Mutating a nanobody against a Cytophagales protein annotated as thymidylate synthase

Target sequence, possibly a single domain of the protein: MSSPENIKYQLSPRLVASDVAGETVILDYEAGKYFGLEGVGGFVWSLIQKKGPVSLADLCGEVMVEYDVDEGTCMDDLQALMTNLKENGLIEVSS

Starting nanobody (VHH), 113 residues: EVQLVESGGGVVQPGGSLRLSCVASRITIRTNPIAWYRQTPGNQRDWLATIGALNFYNYADSVKGRFTVSRDNAKNTVYLQMNSLRPEDTALYYCRDLNNGYWGQGTLVTVSS

A model of the two together, with the target as the first chain:
């Protein structure tokens, strides 16, 4: 099993995202579903879009530059977000 | 082990508002996505909205623009703000821990003139 630092995240294909009134709105055309992210979550989405495939550690490093959050909380929240996004088909995971 | 307790249901006139609460125990809502469902007699539970890590959210089309899901991590509580209520919103409302599949007991909302 790959260690957490070897796992990389990238956006699923066929998604369209836009910034609407400070929220990231994500449309999955194939599923006909939309999702939203605010604040730190929206920032993370933009990082994956720009830099994917990207590791959790790299995402956490970027978040800690922009937000006042400790590393433990950041890693836990990001891992949970990646799980949520993966379960909804919004990202792909590689190692 | 996981307990979810809904509250805030009641009787309200059409066009009114209610805020439901879902207090979780034995899990943290910070990292465990919580969803709201509702059920009318004789029907399956219908998904309404989900909120997860870093406030990742989605809504069913039927409630988009009228319902807002939110949370307070310090209180380990998820909220459903319901505005512009209609008689067809009358139902038992449940929260659910999506990772573990546990349900709350439900809180009744009645929208009637």
């Amino acid at each position: 099993m790959s260690s957490p630092e070897n796992i990389k995240y990238q956006l699923s294909p066929r998604l369209v995202a836009s910034d609407v009134a400070g929220e990231t709105v994500i449309l999955d055309y194939e599923a006909g579903k939309y999702f939203g992210l605010e604040g730190v979550g929206g920032f993370v989405w933009s990082l994956i879009q720009k830099k994917g495939p990207v590791s959790l550690a790299d995402l956490c490093g970027e978040v800690m530059v922009e937000y006042d959050v400790d590393e433990g909380t950041c890693m836990d929240d990001l891992q949970a977000l990646m799980t949520n996004l993966k379960e909804n088909g919004l990202i792909e995971v590689s190692s | 082990e996981v307990q979810l307790v809904e509250s805030g249901g009641g009787v309200v006139q059409p066009g009114g508002s209610l805020r439901l609460s879902c207090v979780a125990s034995r899990i943290t809502i910070r990292t465990n996505p919580i969803a709201w469902y509702r059920q009318t007699p004789g029907n399956q539970r219908d998904w309404l909205a989900t909120i997860g890590a870093l406030n990742f959210y989605n809504y069913a089309d039927s409630v988009k623009g009228r319902f807002t899901v939110s949370r307070d991590n310090a209180k380990n509580t998820v909220y459903l703000q319901m505005n512009s209520l209609r008689p067809e919103d009358t139902a038992l409302y449940y929260c659910r821990d999506l990772n573990n599949g546990y349900w709350g007991q439900g809180t009744l909302v009645t929208v009637s003139s």

The site combined a stretch of target strands, including Glu23 and Gly32 to Leu37, the loop residue Glu38, and a helical face carrying Val40, Asp77, Ala80, Leu81, Asn84 and Leu85. The nanobody met it mainly through CDR2, with some contact from CDR1 and the framework. Residues are numbered sequentially along each chain, not by an antibody scheme, and every mutation is in the binder. All structures and outcomes here were computed, and none came from an assay.

Trial 1 introduced Asn58→Ala in CDR2, where the asparagine had rested against the target's Phe35. The binder was predicted to bind the target more readily, and the variant became the current lead. Ala58 still touched Phe35. The binder's Tyr59 gained packing and a backbone hydrogen bond with target Tyr34, and its framework Trp47 reached target Lys33, although its Leu54 left target Gly41. The smaller side chain probably let CDR2 settle closer to the target strand.

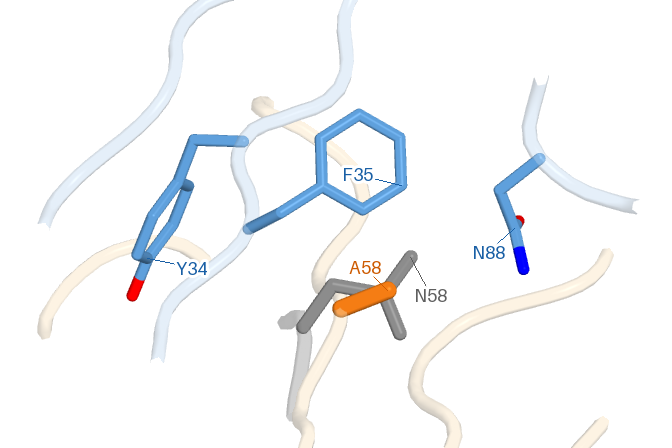
Asn58→Ala beside target Tyr34, Phe35 and Asn88, with the old side chain in gray, the new one in orange and target residues in blue. Throughout, dashed lines are the polar contacts of just the one model drawn; the text goes by what most predictions agree on, which may be fewer bonds.

Trial 2 combined Leu54→His + Phe56→Val + Ala58→Met, all in CDR2. Leu54 had touched the target's Val40, Asp77 and Leu81, and Ala58 its Phe35. Phe56 had filled a largely hydrophobic patch formed by target Phe35, Leu37, Leu81, Asn84, Leu85, Asn88 and Leu90. The combination appeared to compromise predicted binding severely. The binder docked differently, with His54 against target Val40 and Val69, Val56 only grazing Glu38, and Met58 occupying part of the patch. Valine may have been too short to anchor the loop, but no mutation could be blamed individually.

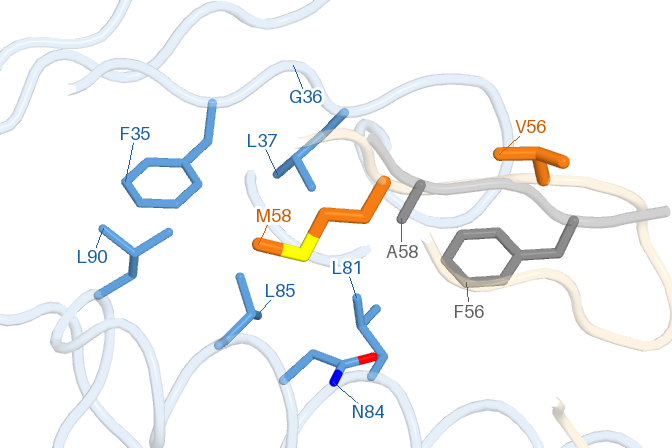
Phe56→Val and Ala58→Met near target Phe35, Leu37, Leu81 and Leu85, with the earlier binder superimposed on the new pose.

Trial 3 tested Tyr57→Lys. This CDR2 tyrosine had hydrogen-bonded to the target's Glu23, lain against Glu23, Tyr34, Phe35 and Gly36, and paired its backbone with that of Gly36. The modelled grip neither tightened nor loosened appreciably, and the lead was unchanged. Lys57 kept only the backbone bond. The ring was evidently dispensable, perhaps because a positive charge near the target's Glu23 and Glu38 offered compensation, although no salt bridge was seen.

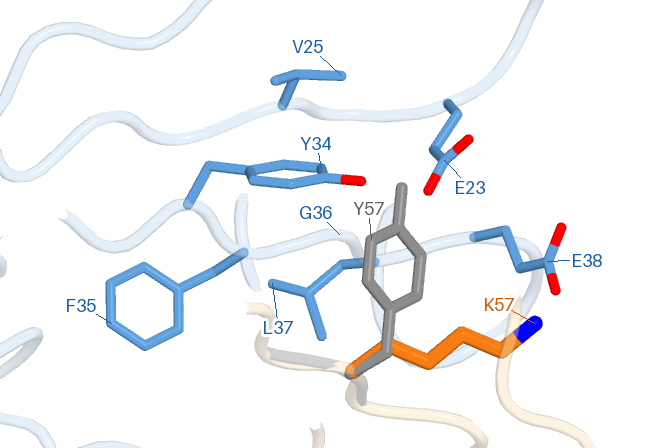
Tyr57→Lys with target Glu23, Tyr34, Gly36 and Glu38.

Trial 4 made Phe56→Met + Tyr57→Glu + Tyr59→Arg. These replaced the ring in the hydrophobic patch, the tyrosine on target Glu23 and Gly36, and the tyrosine paired with target Tyr34. The binder was expected to bind far less readily. The pose changed and the backbone pairing slid along the target, so that Glu57 bonded to Glu38 and Arg59 to Gly36. Arg59 also formed a salt bridge with Glu38, while Met56 moved to target Asp77 and Leu81. Glu57 lay close to the like charge of Glu38, a plausible penalty among several changes.

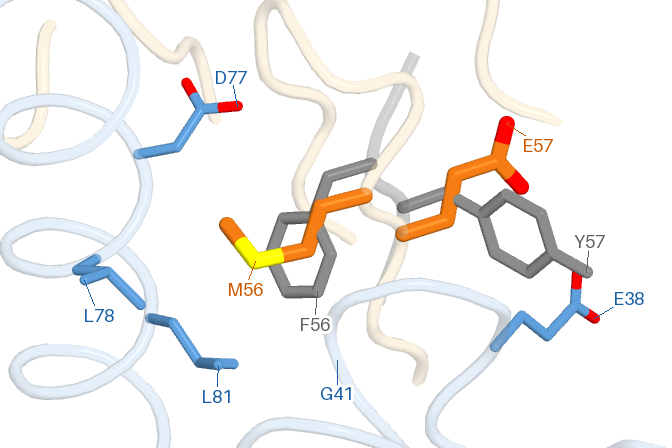
Phe56→Met and Tyr57→Glu near target Glu38, Asp77 and Leu81, with the earlier binder overlaid on the new pose.

Trial 5 made Tyr57→Ile alone, again removing the side chain that reached target Glu23 and covered the strand from Tyr34 to Gly36. In the calculations, this appeared to weaken binding greatly, and it was dropped. The variant could not be placed reliably on the target. Since lysine had been tolerated, a short, branched, nonpolar side chain was probably a poor match for this acidic surface.

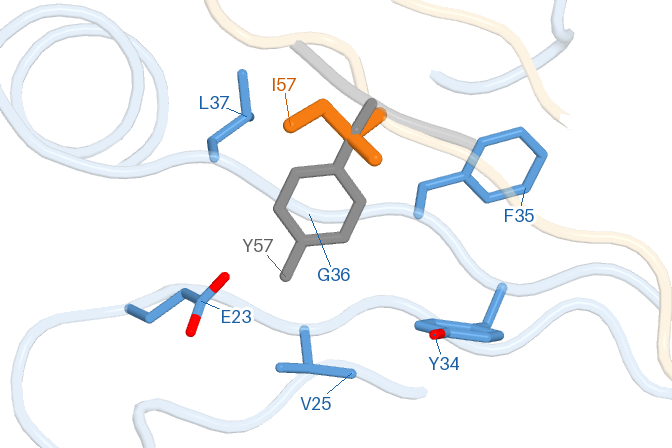
Tyr57→Ile near target Glu23, Phe35 and Gly36, with the variant superimposed on the earlier design's pose.

Trial 6 paired Phe56→Met + Tyr57→Leu, changing both the residue between target Phe35 and Leu81 and its neighbour facing Glu23. The predicted grip loosened sharply, and the lead stayed as it was. No dependable binding mode emerged. Leucine, like isoleucine, had nothing polar to offer the target's glutamates, but the flexible methionine might also have contributed.

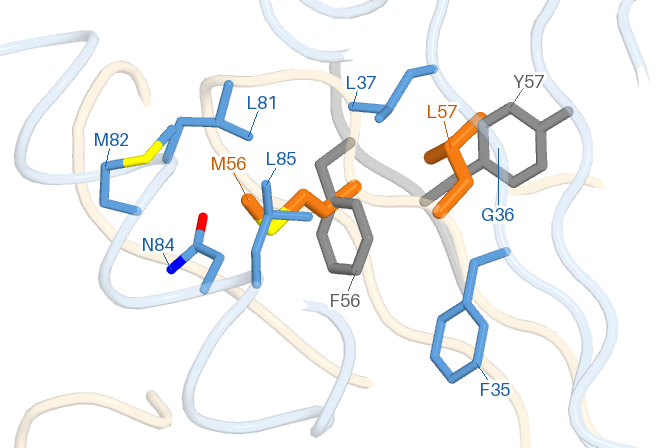
Phe56→Met + Tyr57→Leu near target Phe35, Gly36, Leu37 and Leu81, with the variant placed in the earlier design's pose.

Trial 7 tried Leu54→Ile + Tyr59→Phe. Leu54 had sat among the target's Val40, Asp77 and Leu81, and Tyr59 had both leaned on and backbone-bonded to its Tyr34. The binder was computed to engage the target much less readily, and neither mutation was kept. Ile54 retained the old contacts and added target Leu78. Phe59 kept the backbone bond, but both it and the binder's Tyr57 lost their packing on Tyr34. These modest shifts did not readily explain so large a drop.

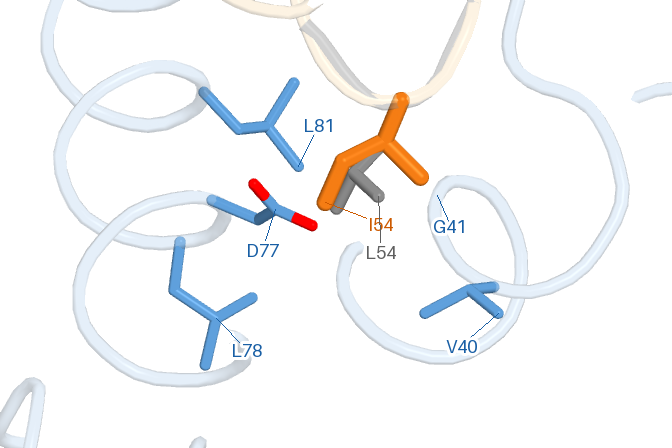
Leu54→Ile among target Val40, Asp77, Leu78 and Leu81.

Trial 8 made Tyr57→Phe, removing just the hydroxyl that had bonded to the target's Glu23. This appeared to compromise modelled binding, though less than isoleucine had, and was not adopted. Phe57 kept the backbone bond to Gly36 and lay against target Phe35, Gly36 and Glu38, but lost Glu23 and Tyr34. Taken with the earlier variants, this suggested that the position wanted a hydrogen-bond donor or positive charge at its tip more than an aromatic ring.

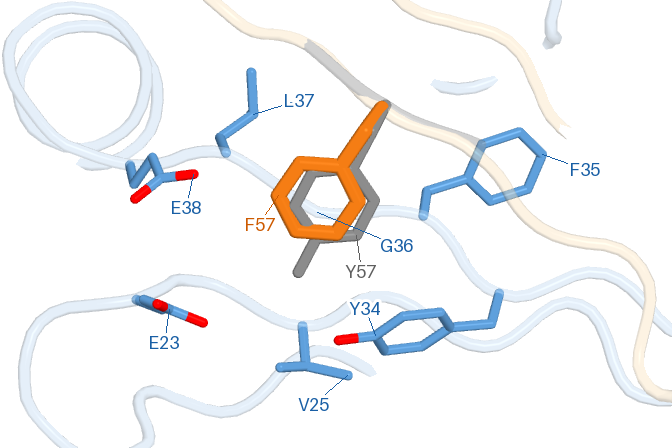
Tyr57→Phe beside target Glu23, Phe35, Gly36 and Glu38.

Trial 9 combined Tyr57→Lys + Tyr59→Leu, replacing the tyrosines that lay along the target strand at Gly36 and Tyr34. The predicted grip tightened, and this variant became the current lead. Both backbone bonds survived, and Lys57 now formed a salt bridge with target Glu38. Leu59 did not pack against Tyr34, but the binder's framework Asp61 did. Because lysine alone had been neutral, the gain seemed to require Leu59, either by itself or by helping the lysine reach Glu38.

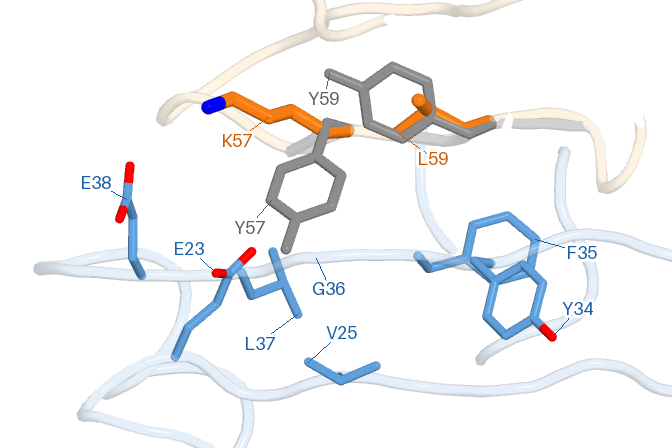
Tyr57→Lys + Tyr59→Leu with target Glu23, Tyr34, Gly36 and Glu38.

Trial 10 made Gly52→Met + Phe56→Leu + Lys57→Arg in CDR2. Gly52 had only brushed the target's Asn84, Phe56 had filled the hydrophobic patch, and Lys57 had bonded to Gly36 and Glu38. The binder was predicted to bind more readily, and all three mutations entered the current lead. Met52 packed against Asn84. Leu56 held the middle of the patch while giving up Asn88 and Leu90. Arg57 kept the backbone bond and bridged both Glu23 and Glu38, as its broad guanidinium group is well suited to do. The binder's Leu59 now touched target Tyr34, and its Asp61 moved from Tyr34 to Lys33. Better charge pairing and new packing were both plausible causes, and no variant separated them.

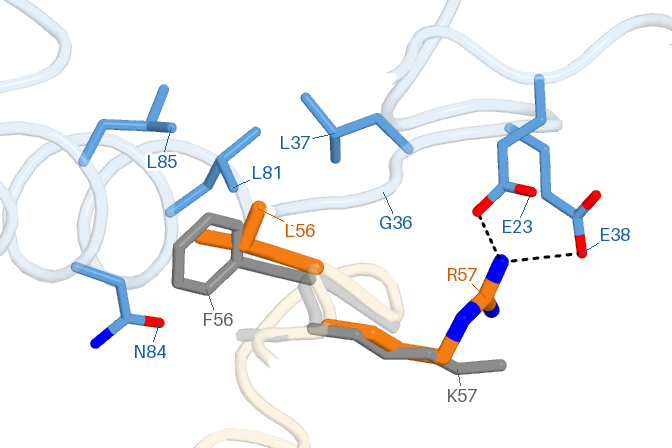
Phe56→Leu and Lys57→Arg with target Glu23, Leu37, Glu38, Leu81 and Leu85.

Trial 11 tested Thr31→Asp + Ala53→Pro. Thr31, in CDR1, had touched the target's Ala80. Ala53, in CDR2, had touched Ala80 and Leu81 and made a backbone hydrogen bond to Asn84. The pair appeared to damage predicted binding heavily and was discarded. Asp31 made no lasting contact, Pro53 kept only Ala80, and the binder's Asp61 left target Lys33. Proline has no backbone NH and restricts loop shape, which could explain the lost bond. The aspartate may also have been unwelcome near target Asp77.

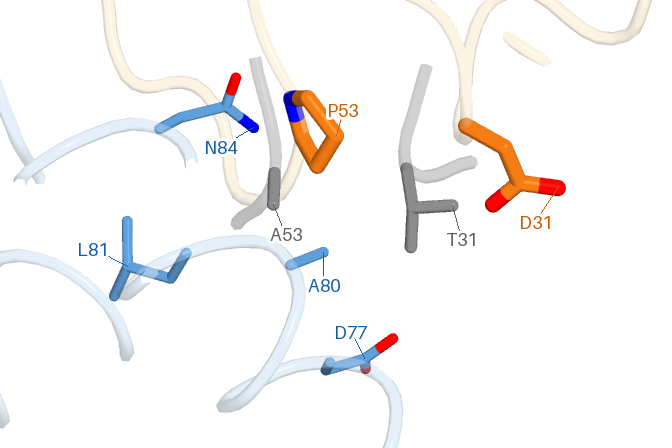
Thr31→Asp + Ala53→Pro beside target Asp77, Ala80, Leu81 and Asn84.

Trial 12 made Leu56→Asp + Arg57→Thr, replacing the leucine in the hydrophobic patch and the arginine between target Glu23 and Glu38. The computed grip loosened drastically, so the lead was retained. The variant had no reliable docked position. Burying a carboxylate among leucines and a phenylalanine is costly, and threonine cannot form salt bridges, so either change might have been enough.

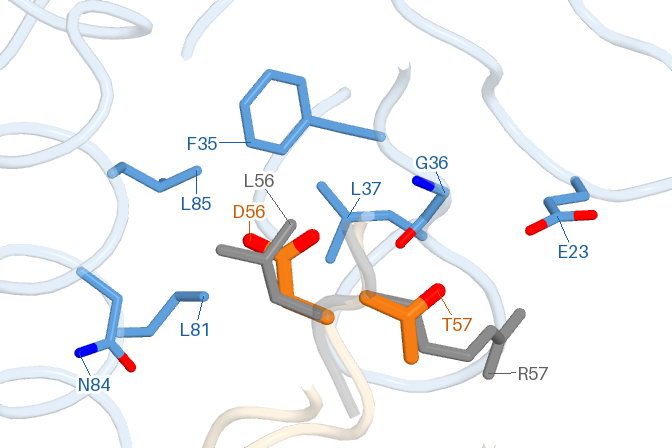
Leu56→Asp + Arg57→Thr near target Glu23, Phe35, Leu37 and Leu81, with the variant overlaid on the earlier design's pose.

Trial 13 introduced Leu54→Tyr at the position touching target Val40, Asp77 and Leu81. The binder was expected to bind about as before, and leucine was kept. Tyr54 preserved those contacts and added target Gly41 and Leu78, while the binder's Thr31 reached Asp77. There seemed to be room for a ring here, but the wider contact brought no clear benefit.

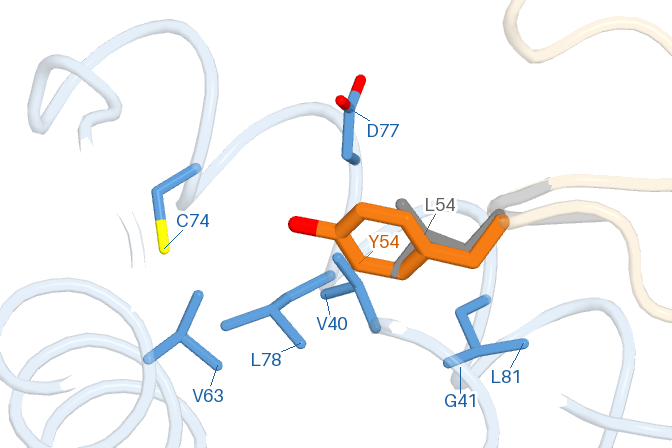
Leu54→Tyr among target Val40, Gly41, Asp77, Leu78 and Leu81.

Trial 14 swapped neighbours with Ala53→Leu + Leu54→Ala. The alanine had lain against the target helix at Ala80, Leu81 and Asn84, and the leucine had reached Val40, Asp77 and Leu81. The swap appeared to be very harmful to modelled binding and was not kept. No trustworthy pose was found. It probably put bulk where the loop ran close to the helix and removed it where there was space to fill.

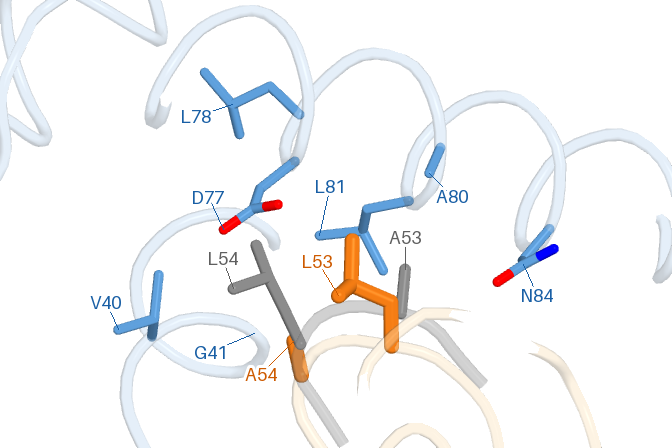
Ala53→Leu + Leu54→Ala near target Val40, Ala80, Leu81 and Asn84.

Trial 15 changed CDR1 with Arg30→His + Pro33→Gly. Arg30 had formed a salt bridge with the target's Asp77, while Pro33 had scarcely reached Asn84. The predicted grip loosened greatly, and the lead stood. His30 made no persistent contact, and Gly33 only grazed target Ala80. Across the interface, the binder's Leu59 and Asp61 lost their packing on target Tyr34 and Lys33. Histidine is shorter than arginine and mostly uncharged, and glycine may have made the loop floppier, so either could have unsettled the fit.

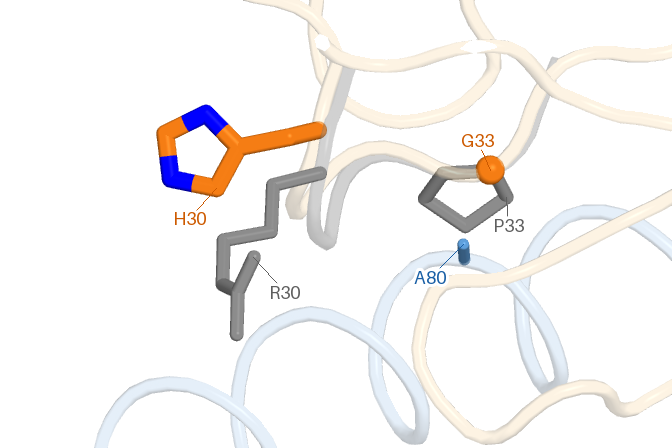
Arg30→His + Pro33→Gly near target Ala80, with the earlier binder superimposed on the new pose.

Trial 16 made Ala58→Phe, where the alanine's methyl group had met the target's Phe35. The binder was predicted to bind far less readily, and alanine stayed. The variant could not be docked with confidence. A ring probably did not fit where the two backbones ran close together, consistent with the earlier gain from shrinking this residue.

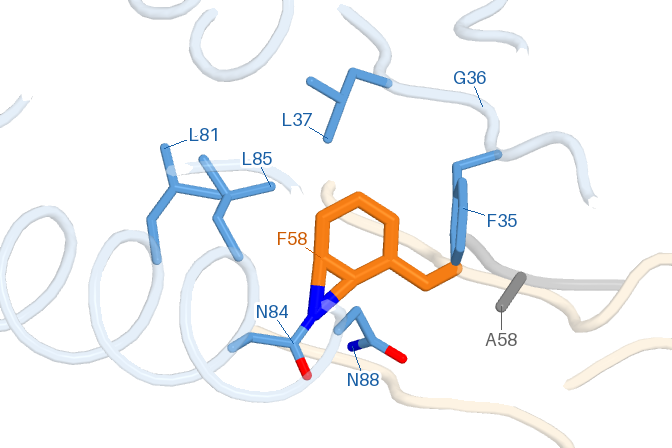
Ala58→Phe near target Phe35, Leu37, Asn84 and Asn88, with the variant placed in the earlier design's pose.

The best design overall was the lead from trial 10, which differed from the start by Gly52→Met + Phe56→Leu + Tyr57→Arg + Asn58→Ala + Tyr59→Leu. Its interface was modelled with confidence, and its predicted binding was far better than that of the starting nanobody.

Final sequence: EVQLVESGGGVVQPGGSLRLSCVASRITIRTNPIAWYRQTPGNQRDWLATIMALNLRALADSVKGRFTVSRDNAKNTVYLQMNSLRPEDTALYYCRDLNNGYWGQGTLVTVSS

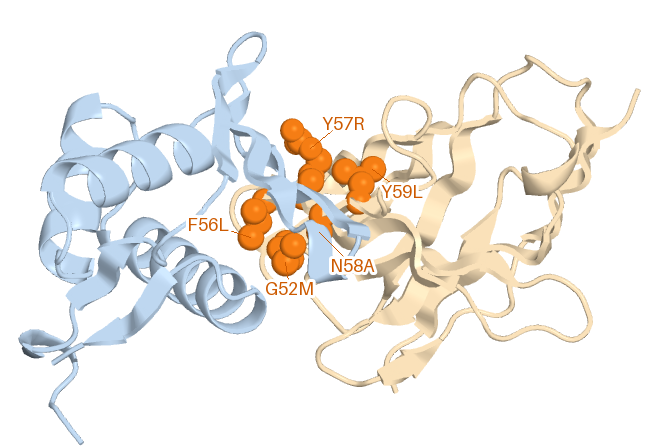
The whole final complex, with the target in pale blue, the binder in pale orange and the side chains that differ from the start as orange spheres.

The predictions favored a binder whose backbone ran along the target strand, with binder residues 57, 59 and 61 hydrogen-bonded to target Gly36, Tyr34 and Gly32. Along that stretch they favored a long, positive side chain at 57 for the target's Glu23 and Glu38, a small alanine at 58 against its Phe35, and leucine at 59 beside its Tyr34. Framework Trp47 and Lys64 added contacts with target Lys33 and Tyr34.

Toward the helices, they favored leucine or phenylalanine at binder position 56 for the patch around target Phe35, Leu37, Leu81 and Leu85, and leucine or tyrosine at 54 near target Val40. The best design also had Met52 and a small Ala53 at target Asn84, and Arg30 paired with target Asp77, though none of these was tested alone. The clearest things to avoid were a wholly nonpolar side chain at 57 and a bulky ring at 58. On the weaker evidence of combined mutations, the predictions also disfavored acids at 31, 56 or 57, valine or methionine at 56, proline or leucine at 53, and giving up Arg30 and Pro33.